# Reading an Interface, One Replacement at a Time

The target is a helix-turn-helix DNA binding domain protein, and the binder is a minibinder of 80 residues. No experiment stands behind what follows: the structures are computed, and so is every judgement that binding rises, falls or holds.

Target sequence: MTAPKDATPLGEARDWLRERVDDGETCPCCGQFAKVYKRRITANIAAVLVRMWRTAGRDWAYLPALRSAGQDEVIARHWELIEPMPDVEREDGSKRVGYWRLTDVGEAFVRNQTRIPVHARIYNGRMLGYAGEATTNIVESLGHRFDYSELMSA

Starting binder sequence: RKWVKELDDLLEDDGEPQPWEHRLFELPNQKKFAEAIAHLRAVLAGMDATPEDAALFERLIAVVRRAARENAEEERRENQ

Computed backbone of the complex, before any changes:
């Protein structure tokens, strides 16, 4: 498919870009560089998910207290494993920040009752779908760095 | 091409995608390899980097440097 020109229909230009965004390409319509990113649930993030279950179950958990340094565990939202607390000011004037909870799928994953796709395709903070057919479970995600039984019994 | 996959593989464990990653891919796509290396060094210098961050960035720079060499070699062959 040749590069879009001014006369190219919008749908055709969009299809041209979609075929190229995994490698990265400048959008012919707006001139901005577009790149779809591949990410996975890492051992550190998997450990945070298990700690959420152990300390709060399905209830709200304060993730900064559970995270490892330098980790952005909220990426787990792209697999729909966690969801954020709605914005609500507390009676004492403080605002809740950093509160998330496990979803139905999140609970099933941390309890080793389901598998999830290994890689998510992320664009501009949005989940576009999964990459490939490979799947993983909580134990595999924890890998060698964390002991699932130890985390679950703590 | 090859360098894209190498960078993607190095960054698959790097949490939510950040604006500096966008620039990391944009510059070599425009064959601005030296600028991409300078960008990576500037990003690392501006962060509270762990040894793991520094090691990651050294690997990223190595990929870009290799891509620059391969591009220069390709251009030399095409000009003969």
């Amino acid at each position: 498919m040749t590069a879009p020109k001014d006369a190219t229909p919008l749908g055709e230009a969009r299809d041209w870009l979609r075929e190229r965004v995994d490698d990265g390409e400048t959008c012919p319509c707006c001139g901005q560089f577009a790149k779809v990113y591949k990410r996975r649930i890492t051992a550190n993030i998997a450990a945070v998910l298990v700690r959420m279950w152990r300390t709060a179950g399905r209830d709200w958990a304060y993730l900064p207290a559970l995270r490892s340094a330098g980790q952005d565990e909220v990426i787990a939202r792209h697999w729909e494993l966690i969801e954020p607390m709605p914005d609500v000011e507390r009676e004492d004037g403080s605002k809740r920040v950093g509160y998330w909870r496990l979803t139905d799928v999140g609970e099933a994953f941390v309890r080793n009752q389901t598998r999830i796709p290994v890689h998510a395709r992320i664009y501009n903070g949005r989940m576009l779908g999964y990459a490939g057919e490979a799947t993983t479970n909580i134990v595999e995600s924890l890998g060698h760095r964390f002991d699932y039984s130890e985390l679950m019994s703590a | 091409r090859k360098w894209v996959k190498e960078l993607d593989d190095l960054l698959e464990d790097d949490g939510e995608p950040q604006p500096w990653e966008h620039r990391l891919f944009e510059l070599p796509n425009q064959k601005k390899f030296a600028e991409a290396i300078a960008h990576l060094r500037a990003v690392l210098a501006g962060m509270d980097a762990t040894p793991e961050d520094a090691a990651l960035f050294e690997r990223l720079i190595a990929v870009v440097r290799r891509a620059a060499r391969e591009n220069a070699e390709e251009e030399r062959r095409e000009n003969q």

In the starting model, the binder lies on the target with its helix 1, its helix 2 and the loop between them. The target offers a strongly basic surface, and the binder answers with acids: Asp8 forms a salt bridge with target Lys35, Glu12 and Asp13 with target Arg40, Glu21 with target Arg39, and Glu16 with target Arg77. Beside these charges is a greasier patch, where binder His22, Phe25, Glu26 and Asn29 all pack on target Phe33. Binder Pro17 sits against target Tyr37, Arg39 and Ile122.

Each step below makes two replacements in the best design so far, called the parent. Try to answer each question before reading on.

## The connecting loop and the start of helix 2

Q: Give a verdict on replacing Glu16 to Gln in the loop together with Phe25 to Leu in helix 2: tighter, looser, or same binding?

A: Looser, and by a wide margin, in the prediction; the parent stays. In the parent, Glu16 forms a salt bridge with target Arg77, hydrogen-bonds to His78 and packs on Asp72, while Phe25 packs on Phe33, Lys35 and Tyr37. The variant has no dependable modelled pose, so its new contacts are unknown. One likely factor is that Gln is neutral and cannot pair with Arg77 as a charged partner. Leu remains greasy, and this step cannot separate the two.

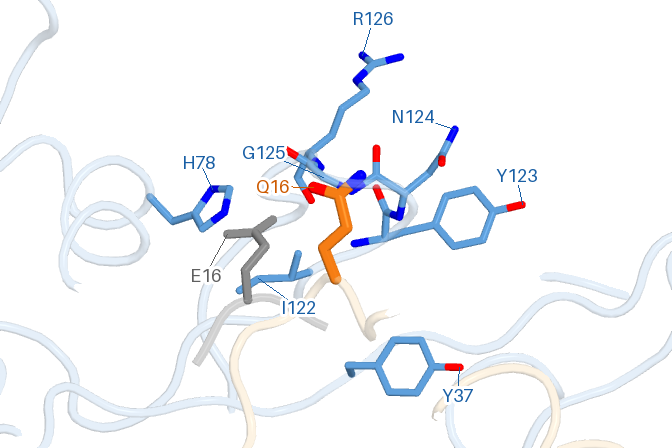
Binder Glu16 to Gln laid onto the parent's pose, near target Tyr37, His78 and Ile122, with the old side chain gray, the new one orange and the target's residues blue. Each close-up shows one of several predicted models, with close polar atoms joined by dashes; only those that persist from model to model count as bonds in the text.

Q: Does binding survive His22 to Lys and Glu26 to Leu, both in helix 2, intact?

A: No, it is predicted to weaken greatly, and the parent is kept. His22 packs on target Phe33, and its side chain hydrogen-bonds to that residue's backbone and to Tyr37; Glu26 packs on Phe33 too. Where Lys22 and Leu26 would settle is not predicted with any confidence. Lys is a flexible, charged chain, probably a poor stand-in for a flat ring against Phe33. How much Leu26 contributes is unclear.

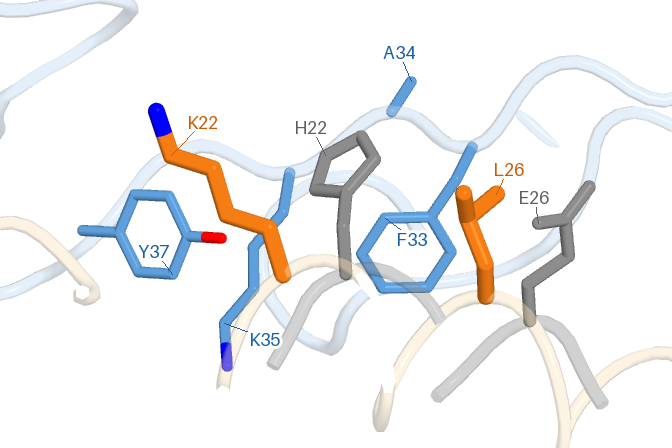
Binder His22 to Lys and Glu26 to Leu, with target Phe33, Ala34, Lys35 and Tyr37.

## Helix 1 and helix 2 around Arg39

Q: Should I expect Leu11 to Glu in helix 1, made with Glu21 to Asp in helix 2, to leave binding to the target intact, or change it?

A: Change it, much for the worse, according to the prediction, so the parent is unchanged. Leu11 uses its backbone to hydrogen-bond to target Arg39, and Glu21 reaches the same arginine through a salt bridge. The model gives no trustworthy placement for the pair of replacements. Asp keeps the negative charge but is shorter than Glu, so it may reach Arg39 less well. The effect of Glu11 cannot be told apart from this.

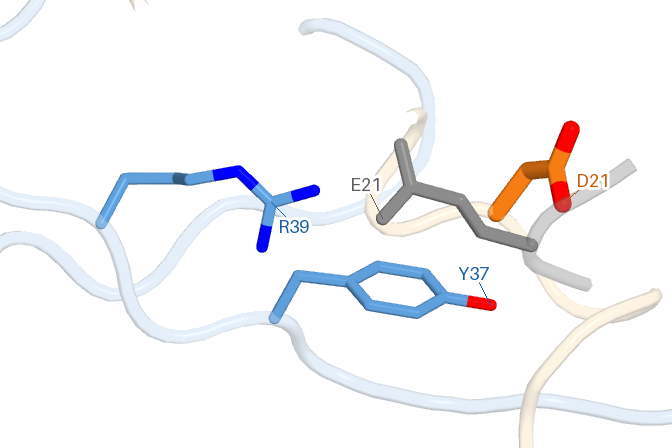
Binder Glu21 to Asp laid onto the parent's pose, with target Tyr37 and Arg39.

Q: Would the binder bind better or worse after Leu11 to Lys in helix 1 and Glu26 to Asp in helix 2?

A: Much worse, apparently, in the computed ranking; the parent holds its place. Leu11 contributes a backbone hydrogen bond to target Arg39, and Glu26 packs on target Phe33. With the variant's position uncertain, nobody can say which contact fails first. Asp is shorter than Glu and may cover less of Phe33, but the contacts do not show whether that or Lys11 matters more.

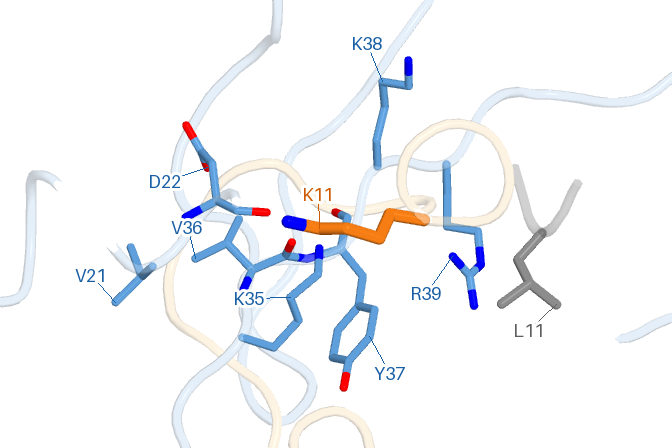
Binder Leu11 to Lys laid onto the parent's pose, near target Asp22, Lys35, Tyr37 and Arg39.

Q: How would you characterise the impact of Glu21 to Arg and His22 to Val, neighbours in helix 2, on the bound state?

A: The bound state is predicted to be strongly destabilised, and neither replacement is carried forward. Glu21 had a salt bridge with target Arg39; Arg21 only grazes Tyr37. His22 had hydrogen bonds to Phe33 and Tyr37; Val22 makes only faint contact with both. Further off, Leu11 and Glu12 lose their backbone hydrogen bonds to Arg39 and Arg40, and Glu12 loses one to His119. Arg21 probably repels the like-charged Arg39, while Val has no polar group in its side chain to replace histidine's bonds.

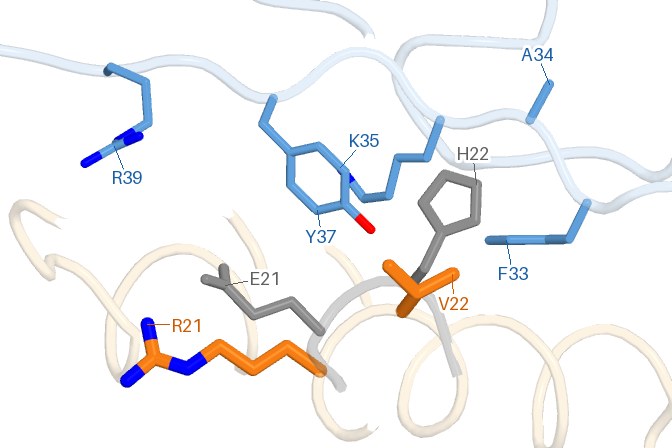
Binder His22 to Val and Glu21 to Arg, with target Phe33, Ala34, Tyr37 and Arg39.

Q: Give a verdict on Glu12 to Asp in helix 1 with His22 to Trp in helix 2: tighter, looser, or same binding?

A: Looser by far, as modelled, and the parent remains. Glu12 touches target Arg40 through a salt bridge, packing and a backbone pairing, and hydrogen-bonds to His119. His22 serves Phe33 and Tyr37 as before. No reliable pose emerges for the variant. Trp is aromatic like His but much bulkier, and may not fit the space His22 fills; the share owed to Asp12 stays open.

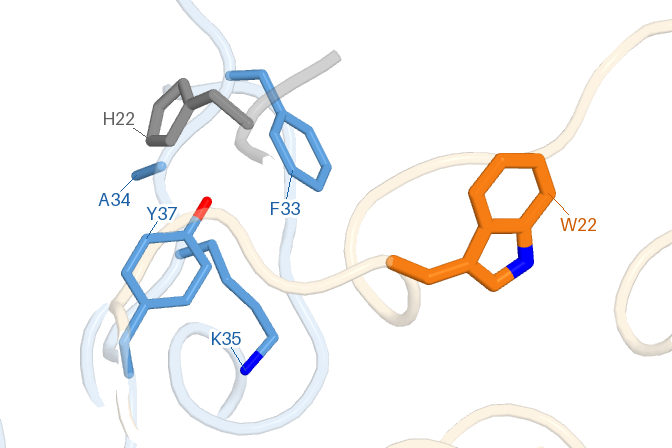
Binder His22 to Trp laid onto the parent's pose, with target Phe33, Ala34, Lys35 and Tyr37.

## The patch over Phe33 and its acidic surroundings

Q: Does binding survive Phe25 to Leu and Asn29 to Ala, both in helix 2, intact?

A: Yes, it is predicted to stay about the same, though with no gain the parent is retained. Leu25 still packs on target Phe33, Lys35 and Tyr37, just as Phe25 did, and Ala29 still packs on Phe33. Backbone hydrogen bonds from Leu11 to Arg39 and from Glu12 to Arg40 disappear without a visible penalty. The patch probably accepts Leu because it is also greasy. This makes Phe25 to Leu a less likely culprit in the first step, without clearing it.

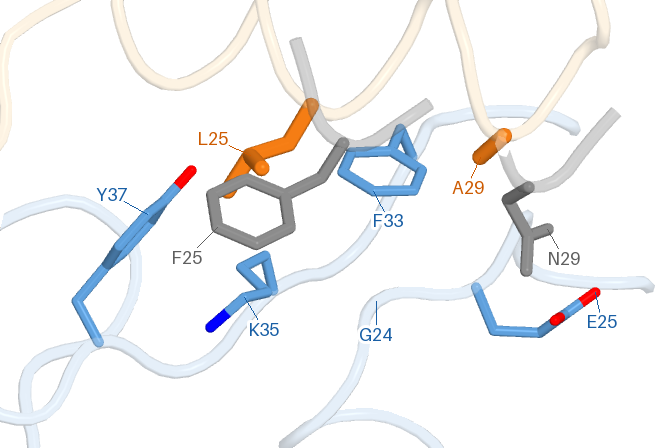
Binder Phe25 to Leu and Asn29 to Ala, with target Gly24, Glu25, Phe33, Lys35 and Tyr37.

Q: Should I expect Glu12 to Asp at the end of helix 1, with Asp13 to Ser just after it, to leave binding to the target intact, or change it?

A: Change it, sharply for the worse, by prediction; the parent stands. Both acids form salt bridges with target Arg40, and Asp13 also packs on Thr42. The model cannot place the variant with confidence. Ser carries no charge, so it cannot replace Asp13's salt bridge, which may be part of the loss. Asp12 keeps its charge on a shorter chain, and its effect is not isolated.

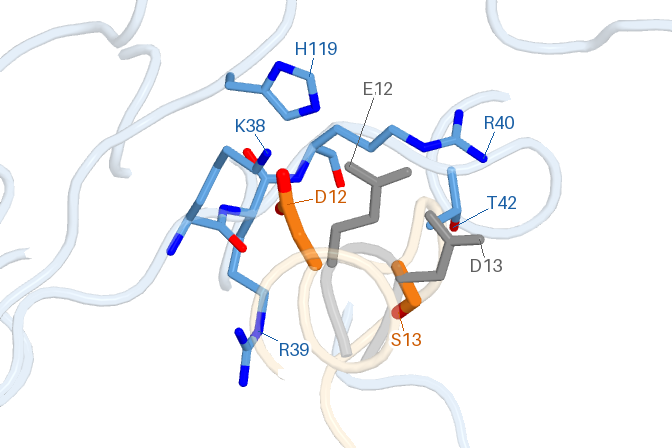
Binder Glu12 to Asp and Asp13 to Ser laid onto the parent's pose, with target Arg39, Arg40, Thr42 and His119.

Q: Would the binder bind better or worse after Phe25 to Asp and Glu26 to Gln, side by side in helix 2?

A: Far worse, the computation suggests, and the parent is not replaced. Phe25 packs on target Phe33, Lys35 and Tyr37, and Glu26 adds packing on Phe33. The modelled pose of the variant is too uncertain to read contacts from. Asp is small and charged, a probable mismatch for a place where both Phe and Leu can pack. Whether Gln26 adds to the damage is unknown.

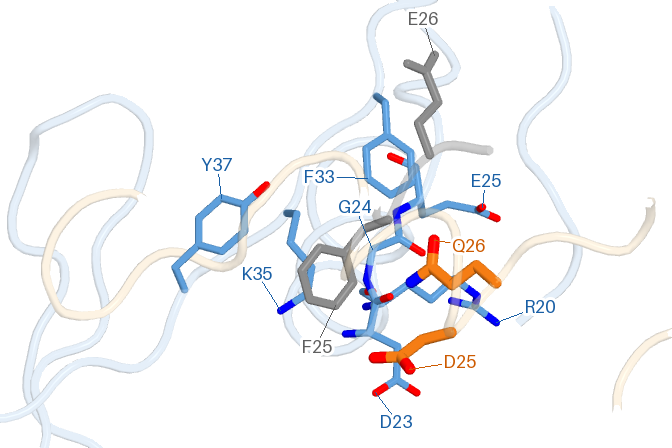
Binder Phe25 to Asp and Glu26 to Gln laid onto the parent's pose, near target Glu25, Phe33, Lys35 and Tyr37.

Q: How would you characterise the impact of Glu16 to His in the loop and Glu26 to Arg in helix 2 on the bound state?

A: The bound state is strongly destabilised in the prediction, so the parent carries on. Glu16 forms the salt bridge with target Arg77 and the hydrogen bond to His78; Glu26 packs on Phe33. Neither new side chain has a position that can be relied on. His lacks the firm negative charge that suits Arg77, a plausible reason for part of the loss. Arg26 may or may not share the blame.

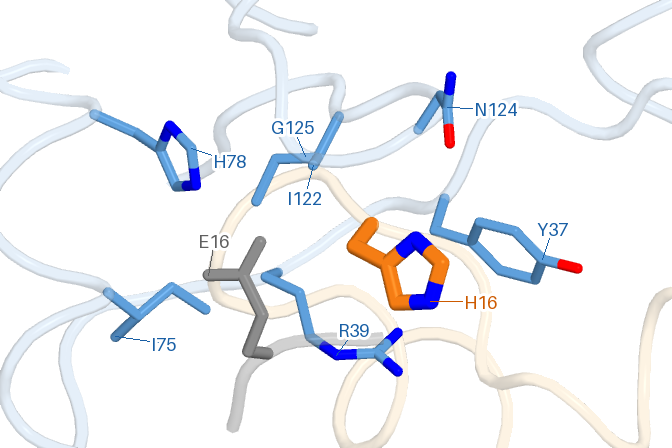
Binder Glu16 to His laid onto the parent's pose, near target Tyr37, Arg39, Ile75 and His78.

## The loop at Asp14 and the far end of helix 2

Q: Give a verdict on Asp14 to Met in the loop with Asn29 to His in helix 2: tighter, looser, or same binding?

A: Tighter, by prediction, and both replacements enter the new parent. Asp14 hardly met target Arg39; Met14 packs on it and makes a backbone hydrogen bond to it. Asn29 only packed on Phe33; His29 keeps that, packs on Gly24, and hydrogen-bonds to the backbone of Asp23 and Gly24. Binder Arg1 gains contact with Asp23, and Glu21 packs on Tyr37, while His22 loses its side-chain hydrogen bonds to Phe33 and Tyr37. The larger side chains probably cover more of the target, but the two replacements share the credit.

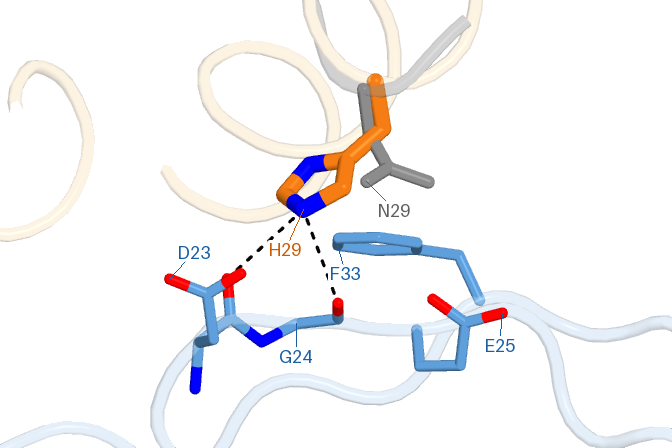
Binder Asn29 to His, with target Asp23, Gly24, Glu25 and Phe33.

Q: Does binding survive Glu12 to Ala in helix 1 and Glu26 to Asp in helix 2 intact?

A: No, it is expected to weaken severely, and the parent with Met14 and His29 stays. Glu12 holds target Arg40 by a salt bridge and packing, and Glu26 packs on Phe33. The variant again lacks a pose worth interpreting. As in the earlier step with Asp26, the shorter acid may cover Phe33 less well, but the contacts do not settle which replacement does the harm.

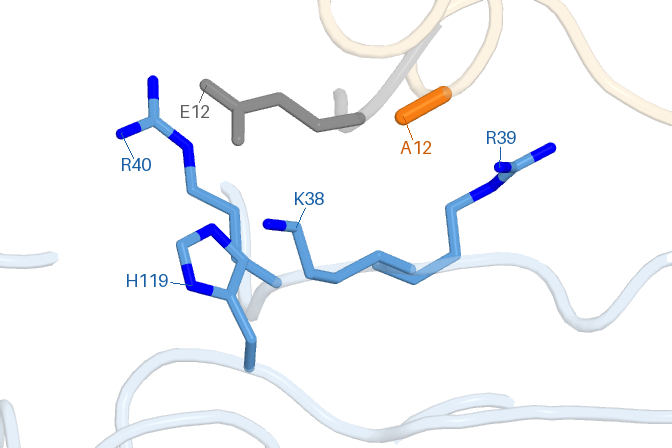
Binder Glu12 to Ala laid onto the parent's pose, with target Lys38, Arg39, Arg40 and His119.

Q: Should I expect Pro28 to Ala in helix 2 and Leu60 to Met in helix 4 to leave binding to the target intact, or change it?

A: Change it, for the better, in the prediction, and both join the parent. Neither position has a steady contact with the target before or after. Elsewhere, His22 recovers its hydrogen bonds to the backbone of target Phe33 and to Tyr37, and His29 packs on Glu25, while Arg1 gives up its contacts with Asp23. Any benefit must therefore be indirect, and the contacts do not explain how it arises.

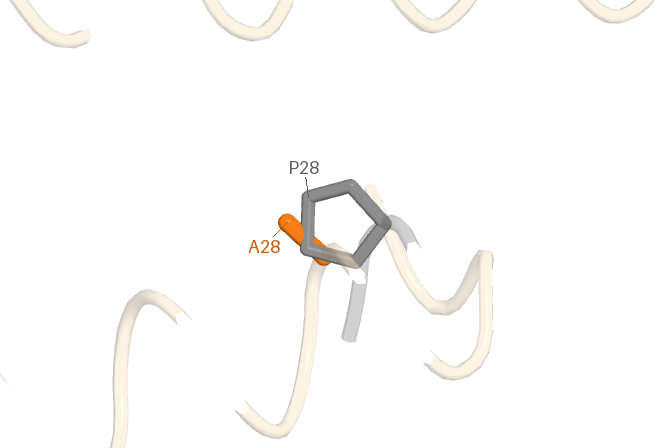
Binder Pro28 to Ala, with no target residue close enough to be drawn.

Q: Would the binder bind better or worse after Glu12 to Ala in helix 1 and His29 to Lys in helix 2?

A: Neither, it should be similar, so the parent is kept. Glu12's salt bridge with target Arg40 shrinks to a glancing touch from Ala12. His29 hydrogen-bonds to Glu25 and packs on it and on Phe33; Lys29 keeps the Phe33 packing and hydrogen-bonds to the backbone of Gly24. Leu11 loses its backbone bond to Arg39, and His22 packs on Ala34. Lys29's new polar contact may offset some losses. Since Ala12 is tolerated here, Asp26 becomes the stronger suspect in the earlier step that paired them.

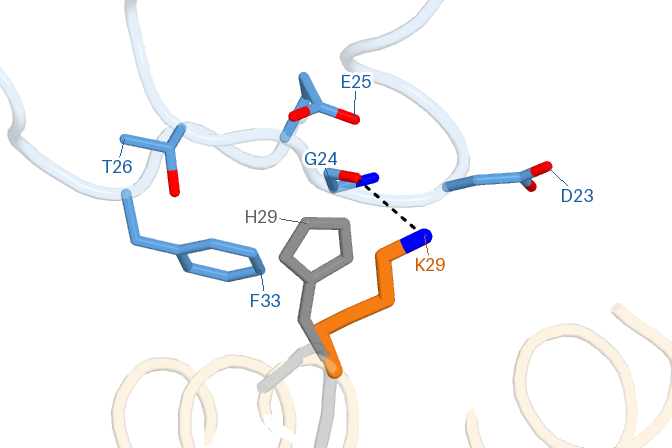
Binder His29 to Lys, with target Asp23, Gly24, Glu25, Thr26 and Phe33.

## Helix 1 again, and its acidic partners

Q: How would you characterise the impact of Leu11 to Phe in helix 1 and Glu21 to Asn in helix 2 on the bound state?

A: The bound state is predicted to be destabilised, and the parent is unchanged. Phe11 keeps the backbone hydrogen bond to target Arg39. Asn21 replaces Glu21's salt bridge to that arginine with a hydrogen bond. Arg1 regains Asp23 and Glu12 packs on His119, yet these gains do not rescue the result. Asn is neutral, so it probably holds Arg39 less strongly, though Phe11 could also contribute.

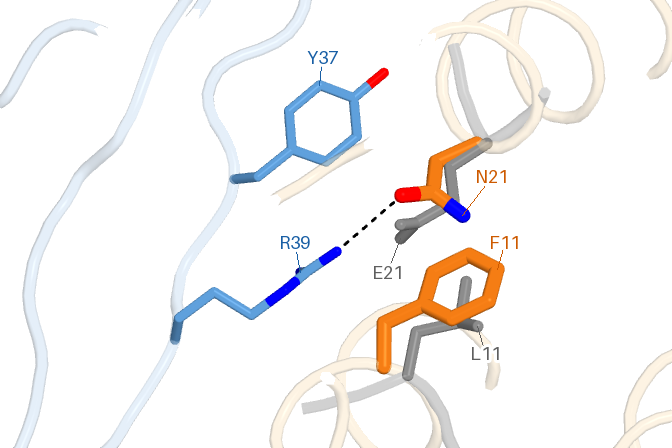
Binder Glu21 to Asn and Leu11 to Phe, with target Tyr37 and Arg39.

Q: Give a verdict on Asp8 to Val and Glu12 to Tyr, both in helix 1: tighter, looser, or same binding?

A: Looser by a large margin, the model predicts, leaving the parent in place. Asp8 forms a salt bridge with target Lys35, and Glu12 one with Arg40. No firm pose is found for the variant. Val cannot carry the charge that pairs with Lys35, a likely part of the loss. Losing Glu12's charge alone is a weaker explanation, because Ala12 was tolerated beside Lys29; Tyr's bulk may matter instead.

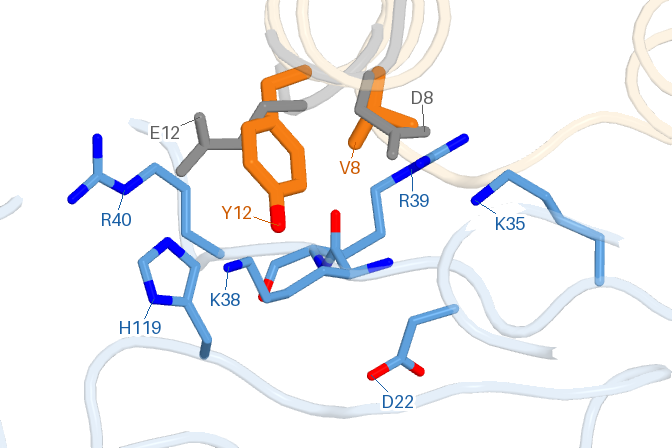
Binder Glu12 to Tyr and Asp8 to Val laid onto the parent's pose, near target Lys35, Arg39, Arg40 and His119.

Q: Does binding survive Leu11 to Phe in helix 1 and Glu16 to Gln in the loop intact?

A: No, it is predicted to weaken, and the parent stays. Phe11 again keeps its backbone hydrogen bond to target Arg39. Gln16 still packs on Asp72 and hydrogen-bonds to His78, but the salt bridge with Arg77 is gone. Gln does remove a like charge near Asp72, yet that relief does not make up the difference. Losing the charged partner for Arg77 is the likelier reason, with Phe11 not excluded.

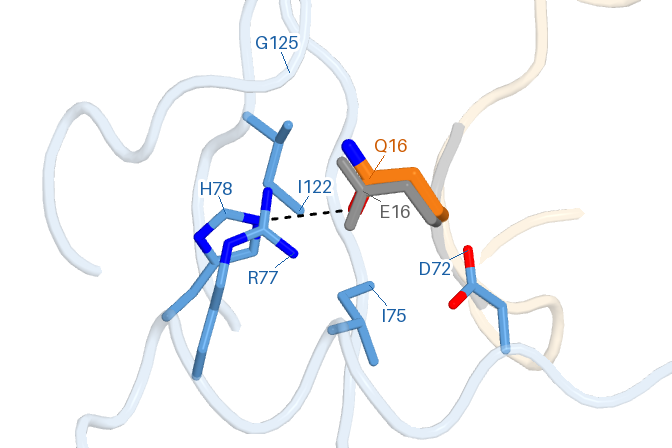
Binder Glu16 to Gln, with target Asp72, Ile75, Arg77 and His78.

## The design that stands

The best design is the last parent, which differs from the start by Asp14 to Met, Pro28 to Ala, Asn29 to His and Leu60 to Met. It is predicted to bind far better than the starting design, with a confidently modelled interface.

Final binder sequence: RKWVKELDDLLEDMGEPQPWEHRLFELAHQKKFAEAIAHLRAVLAGMDATPEDAALFERMIAVVRRAARENAEEERRENQ

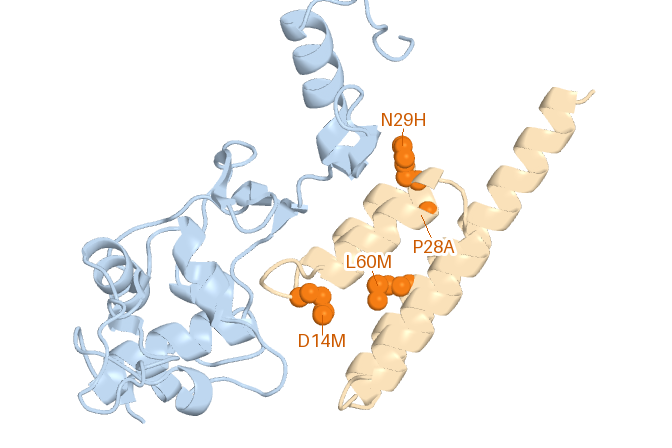
The whole final complex, target pale blue and binder pale orange, with the side chains that differ from the start as orange spheres.

## What this target wants from a binder

The predictions favor acids facing the target's basic residues. Position 21 wants Glu for target Arg39: Asp, Asn and Arg all appear in losing steps. Position 16 wants Glu for Arg77, since Gln and His both fare poorly. Asp8 opposite Lys35 and Asp13 near Arg40 and Thr42 look worth keeping, on one test each. Position 12 is less clear: Ala is tolerated in one pairing, while Asp and Tyr appear only in losing ones.

Around target Phe33 and Tyr37, position 25 wants a greasy side chain, Phe or Leu, and not Asp. Position 22 favors His over Lys, Val or Trp, although its hydrogen bonds are not the whole story, since one improvement came while they were absent. Glu26 is best left alone: Leu, Asp, Gln and Arg all lose, always in company. Position 29 is more forgiving, with His in the best design and Ala or Lys tolerated in pairs.

Leu11 is also safest kept, though its contacts do not say why. Met14 belongs to an improving pair, as do Ala28 and Met60, so none can claim its gain alone. Above all, avoid giving up negative charge opposite Arg39 and Arg77, or placing a charge in the greasy patch at position 25.